Scientist: The target is subunit d 1 of the V-type proton ATPase from Osteoglossocephalai. What site are we looking at?

Colleague: A mostly helical surface with hydrophobic and charged side chains. The structures and binding outcomes here are all predictions from a model, not measurements.

Scientist: The target sequence is: MPIFSELYFNVDNGYLEGLVRGFKAGILSQGDYLNLVQCETLEDLKLHLQSTDYGSFLANEASPLTVSVIDDKLKEKMVVEFRHMRNQSYEPLASFMDFITVFYAYVKLKEQECRNIVWIAECIAQRHRAKIDNYIPIF

The starting minibinder, 74 residues long, is: MTPKERKEADKLLKEAEKEFKKIDKKYANASKSERKKKLKEKEKVAKKYSLKVGKVAGPGYIEVVYTTLLAYYA

The predicted pose of the binder on its target:
Amino acid sequence: MPIFSELYFNVDNGYLEGLVRGFKAGILSQGDYLNLVQCETLEDLKLHLQSTDYGSFLANEASPLTVSVIDDKLKEKMVVEFRHMRNQSYEPLASFMDFITVFYAYVKLKEQECRNIVWIAECIAQRHRAKIDNYIPIF
Amino acid sequence: MTPKERKEADKLLKEAEKEFKKIDKKYANASKSERKKKLKEKEKVAKKYSLKVGKVAGPGYIEVVYTTLLAYYA
Repeated sequence: MPIFSELYFNVDNGYLEGLVRGFKAGILSQGDYLNLVQCETLEDLKLHLQSTDYGSFLANEASPLTVSVIDDKLKEKMVVEFRHMRNQSYEPLASFMDFITVFYAYVKLKEQECRNIVWIAECIAQRHRAKIDNYIPIF
Repeated sequence: MTPKERKEADKLLKEAEKEFKKIDKKYANASKSERKKKLKEKEKVAKKYSLKVGKVAGPGYIEVVYTTLLAYYA
């Protein structure tokens, strides 16, 4: 989603550049996706996600995991994470509007990432592995 | 966005924040049914200010402001 440079702001600002880089570090890499698509069970998927910024977000969920549970917990995790960023990212900005345009891009990327994880989880659960890598690449 | 448009948008976003905080105070001890009302009030605020910023800075900002205000304050 390449909206940062064309519609909303100039990234010559070193603070905004640092904020963008920090957000990108919190997004799953290509390597993470390669590992996710190789998972054979939803428990495998949980373990890989545990090693990412998602952490132990599924730790208290009963076995066997379902795609519905994973989807719900991803949404809960995102709500918490966006609130956390509200508290840490706002104050140094000269313009709240500049923050919002960077944050919008982050929100849209994380929403797509969550859709990708659910797609992969569904392919694992239904054993439809021929299509497992048909998620929408973020990077 | 021009510097003038940016300054006006920032003013509008500060106004929106005050309204979100009022909603949080109003529903400080909310029941489950009141949480739905709280969210609906916040959606109205997000829509109101997304349109105001869109008028000042351009319609391309409407979705940006709406989405981020809800993500940030809801």

Each mutant builds on the best binder so far, the parent. What does K14Y do?

Colleague: Lys14, in the binder's first helix, has no defined contacts, since the starting design has no reliable pose. Computed binding goes up. Tyr14 rests against the target's Phe96, probably supplying an aromatic partner, and this mutant becomes the parent.

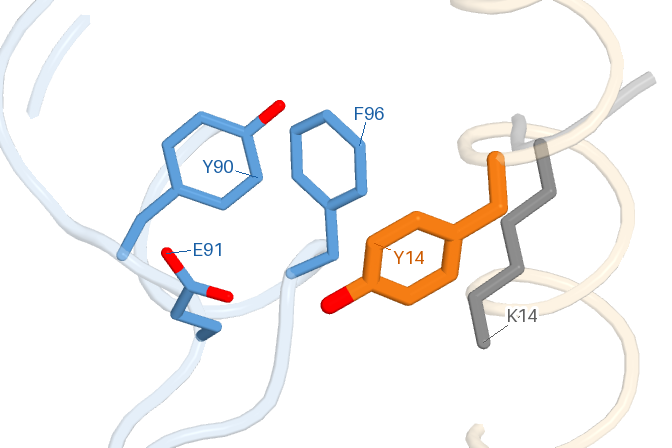
K14Y near target Tyr90, Glu91 and Phe96, with the old side chain gray, the new one orange and target residues blue. Here and below, any dashes link polar atoms that lie close in one sampled model; the text counts only contacts that most of the models share.

Scientist: And Y14Q together with E63N?

Colleague: Tyr14 touches target Phe96, while Glu63, in the third helix, packs and hydrogen-bonds with target Tyr104 and forms a salt bridge with Lys108. The predicted loss is large, and the pose becomes uncertain. Losing the ring or the charge could explain it, but the two cannot be separated.

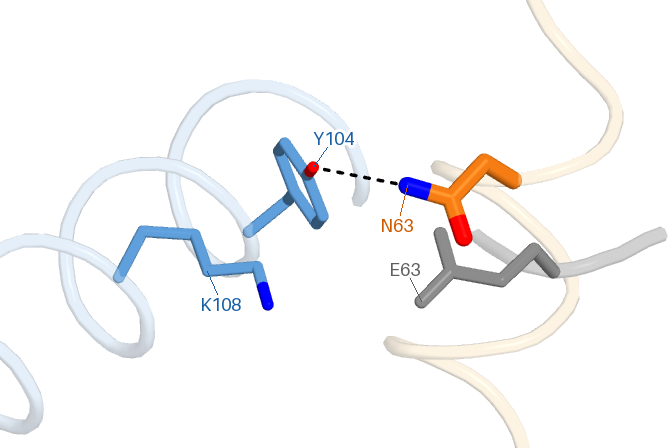
E63N beside target Tyr104 and Lys108.

Scientist: What about M1W?

Colleague: Met1, at the binder's tip, lies against target Met97. Predicted affinity is lower, with no dependable pose. A rigid indole may fit poorly where a flexible chain can adapt.

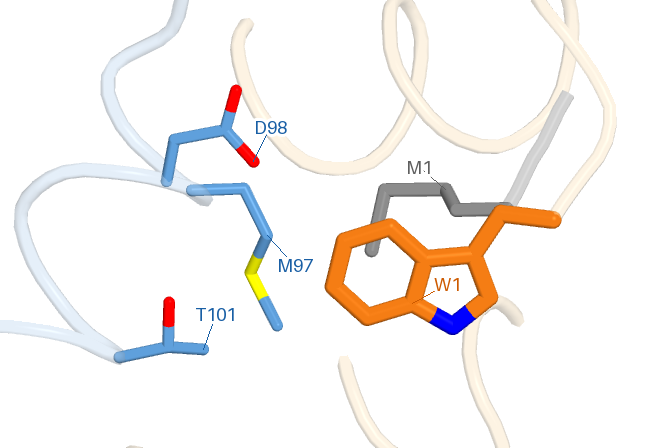
M1W near target Met97, Asp98 and Thr101.

Scientist: Suppose we make Y14E.

Colleague: That replaces the ring touching target Phe96, and computed binding goes down. Glu14 finds no lasting partner, and binder Asp10 stops packing against Phe96, although Val53 gains contact with target Met97. A carboxylate seems a poor substitute beside a hydrophobic ring.

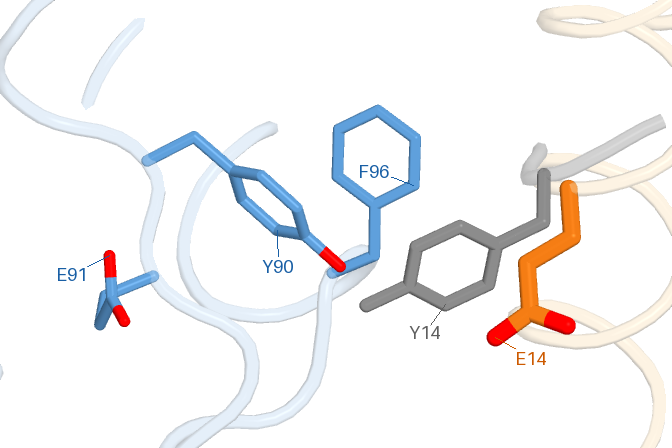
Y14E near target Tyr90, Glu91 and Phe96.

Scientist: How about D10E with D24N?

Colleague: Both sit in the first helix. Asp10 touches target Ser95 and Phe96 and hydrogen-bonds to the backbone of Phe96 and Met97; Asp24 has no regular partner. Predicted affinity is about the same, so the parent stays. Glu10 only packs against Met97, and Asn24 remains unengaged. Binder Leu13, Tyr14 and Val65 lose contacts, while Arg6 reaches Met97 and Thr68 bonds to the backbone of target Ile100, perhaps compensating.

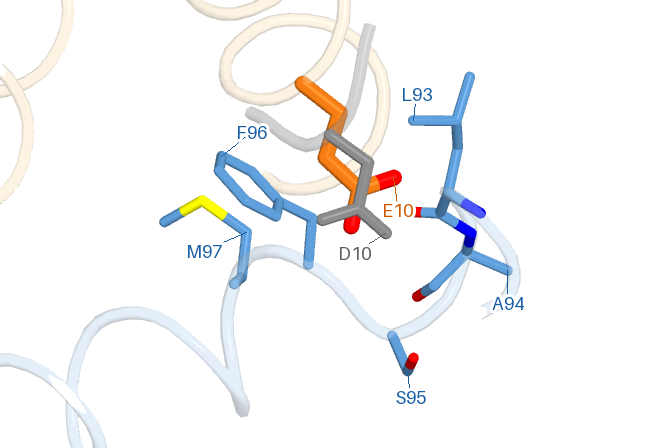
D10E beside target Ser95, Phe96 and Met97.

Scientist: What happens with T67W?

Colleague: Thr67, in the third helix, sits against target Tyr104. Computed binding drops sharply, and the binder cannot be placed with confidence. Tryptophan is probably too bulky here.

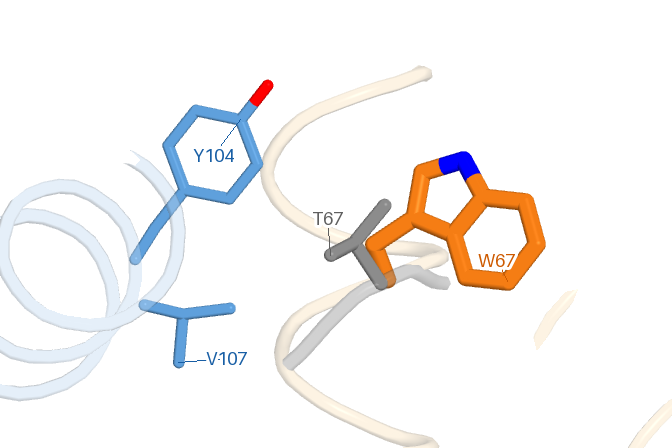
T67W near target Tyr104 and Val107.

Scientist: And V64A?

Colleague: Val64, a turn earlier, also touches target Tyr104. This is a predicted loss, with an uncertain pose. Alanine likely leaves too little hydrophobic surface against the ring.

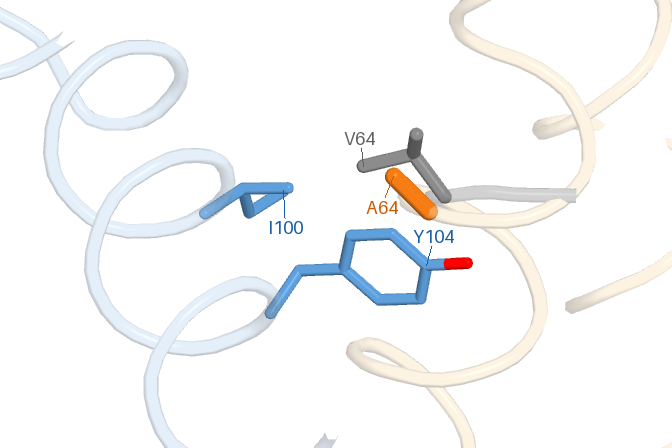
V64A near target Ile100 and Tyr104.

Scientist: What does L13F do?

Colleague: Leu13, in the first helix, contacts target Phe96 and Met97. Predicted affinity falls. Phe13 keeps both and adds Ile100, and binder Arg6 hydrogen-bonds to target Ser95. However, Asp10 and Tyr14 stop packing against Phe96, and Asp10 loses its bond to the Met97 backbone. The larger ring may displace its neighbours.

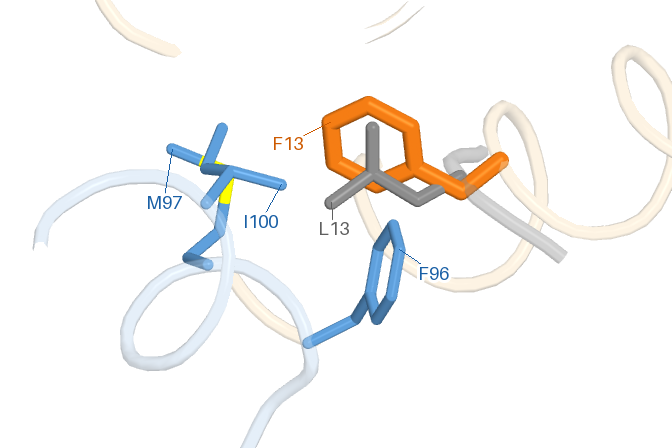
L13F beside target Phe96, Met97 and Ile100.

Scientist: What about D10E alone?

Colleague: Again this alters the aspartate bonded to the backbone of target Phe96 and Met97. Computed binding goes down, leaving no reliable pose. The extra methylene may misplace the carboxylate, though the contacts don't explain why it is tolerated alongside D24N.

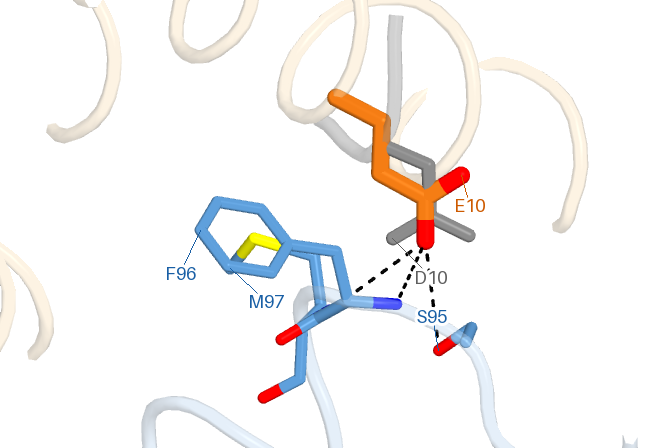
D10E near target Ser95, Phe96 and Met97.

Scientist: And K42T?

Colleague: Lys42, in the second helix, has no persistent target contact. Predicted affinity is essentially unchanged, and the parent stays. Thr42 makes none either, which probably explains the tolerance.

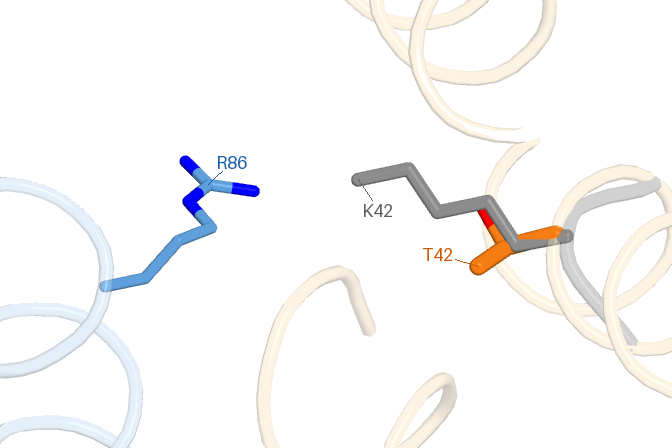
K42T near target Arg86.

Scientist: What comes of R6K with A74Q?

Colleague: Arg6, in the first helix, touches target Ser95 and forms a salt bridge with Asp98. The terminal Ala74 hydrogen-bonds through its backbone to target Arg83. Together the mutations give a predicted gain and become the new parent. Lys6 keeps those contacts and also packs against Asp98; Gln74 keeps the backbone bond and reaches target Val79. Either addition might be responsible.

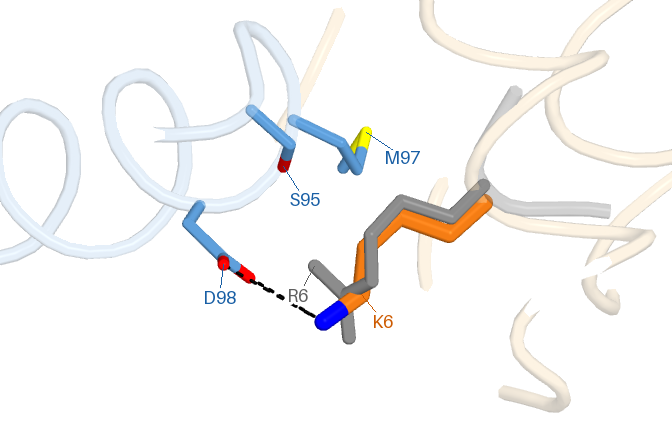
R6K beside target Ser95, Met97 and Asp98.

Scientist: How does T68A fare?

Colleague: Thr68, in the third helix, presses against target Ile100 and Phe103. Predicted affinity is much higher, and the mutation carries forward. Ala68 touches Ile100 and Tyr104, binder Ala71 now meets Phe103, and the backbones of Tyr73 and Gln74 hydrogen-bond to target Arg86. Removing a branched, polar side chain probably lets the helix settle against this hydrophobic surface.

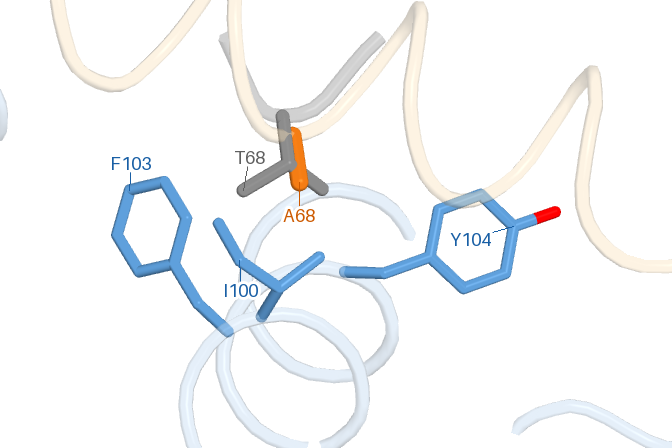
T68A beside target Ile100, Phe103 and Tyr104.

Scientist: What about K47M?

Colleague: Lys47, in the second helix, doesn't engage the target. Computed binding holds level, so the parent stays. Met47 is equally uninvolved, and binder Gln74 loses its backbone bond to target Arg86 at no evident cost.

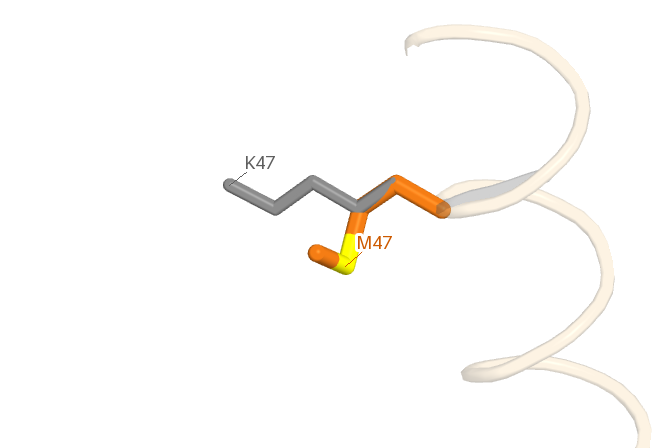
K47M, with no target residue close enough to show.

Scientist: And K44A?

Colleague: Lys44, on the same helix, also lacks a stable partner. There is no clear predicted change, and the mutation isn't kept. Ala44 stays clear of the target, and that Gln74 bond disappears again, suggesting it is dispensable.

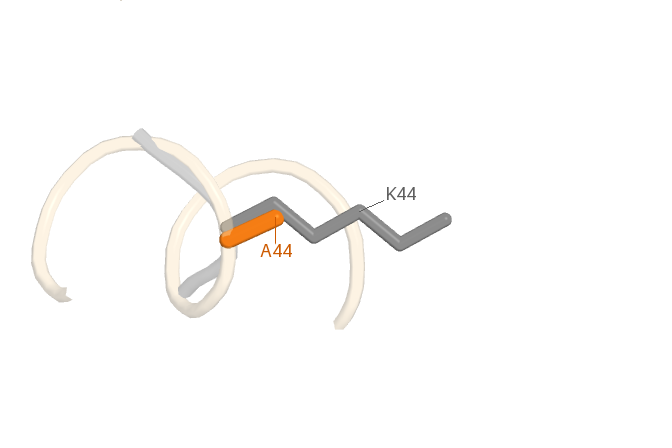
K44A, with no target residue nearby.

Scientist: What does E43Q do?

Colleague: Glu43, next door, makes no sustained target contact. Predicted affinity stays about level, leaving the parent in place. Gln43 makes none either, so this charge seems unimportant to the interface.

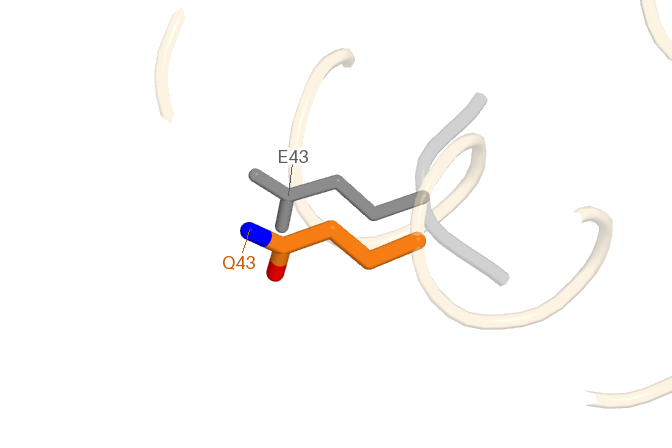
E43Q, with no target residue in close range.

Scientist: How about K6E?

Colleague: Lys6 touches target Ser95 and pairs with Asp98. Computed binding goes down. Glu6 packs and hydrogen-bonds with Ser95, while binder Asp10 loses its own bond to that serine and Val53 picks up target Met97. The likely problem is that Glu6 puts a negative charge beside Asp98, turning attraction into repulsion.

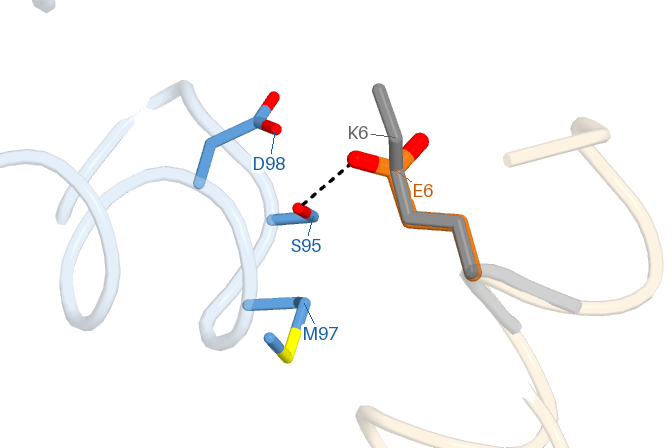
K6E near target Ser95, Met97 and Asp98.

Scientist: And D10K?

Colleague: In this parent, Asp10 hydrogen-bonds to target Ser95 and the backbone of Phe96 and Met97. The result is a large predicted loss, with no trustworthy pose. Lysine is longer and cannot accept hydrogen bonds from backbone amides, so it probably breaks this anchor.

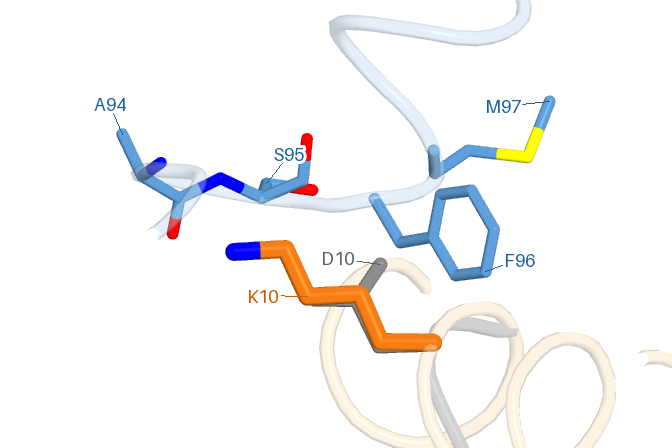
D10K laid onto the parent's pose, near target Ser95, Phe96 and Met97.

Scientist: What happens with P3A?

Colleague: Pro3, at the start of the first helix, has no consistent target contact. Computed binding hardly moves, and the parent stays. Ala3 also lies outside the interface, presumably too far away to matter.

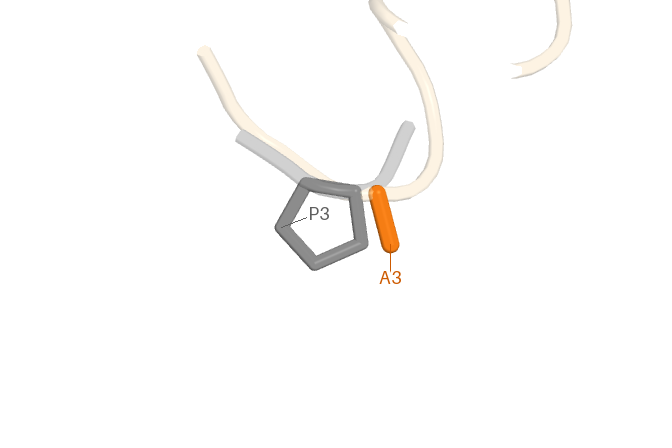
P3A, with no target residue near enough to draw.

Scientist: Which design comes out best?

Colleague: The one carrying K14Y, R6K, A74Q and T68A. Its predicted affinity is far higher than the start's, and its interface is modelled with confidence.

Its sequence is: MTPKEKKEADKLLYEAEKEFKKIDKKYANASKSERKKKLKEKEKVAKKYSLKVGKVAGPGYIEVVYTALLAYYQ

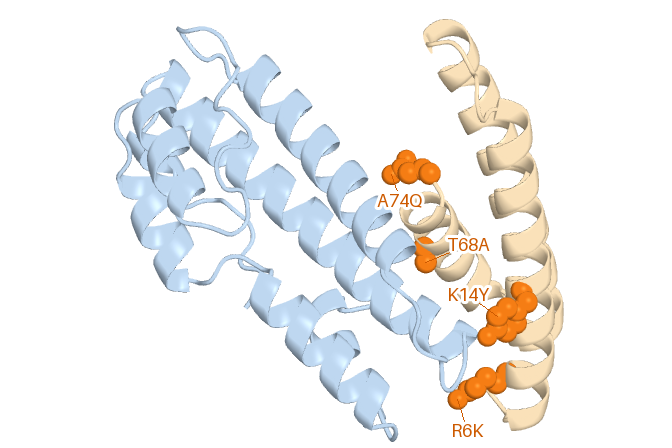
The final complex, with the target pale blue, the binder pale orange and side chains that differ from the start as orange spheres.

Scientist: So what does this target want from a binder?

Colleague: The predictions favor an interface carried by the first and third helices. On the first, they favor a positive charge at position 6 for target Asp98, a short aspartate at 10 for Ser95 and the adjacent backbone, leucine at 13 for Phe96 and Met97, and tyrosine at 14 for Phe96.

On the third, they favor valine at 64, a compact residue at 67 and alanine at 68, all against target Tyr104. Binder Glu63 pairs with target Lys108, though its contribution is never isolated. Ala71 and Tyr72 cover target Phe103, and the binder's terminal backbone bonds to Arg86.

The predictions discourage large rings at binder positions 1, 13 and 67, trimming Val64 to alanine, glutamate at 6 or 14, and lysine at 10, where even glutamate is risky. The mutations tried at position 3 and along the second helix make little difference.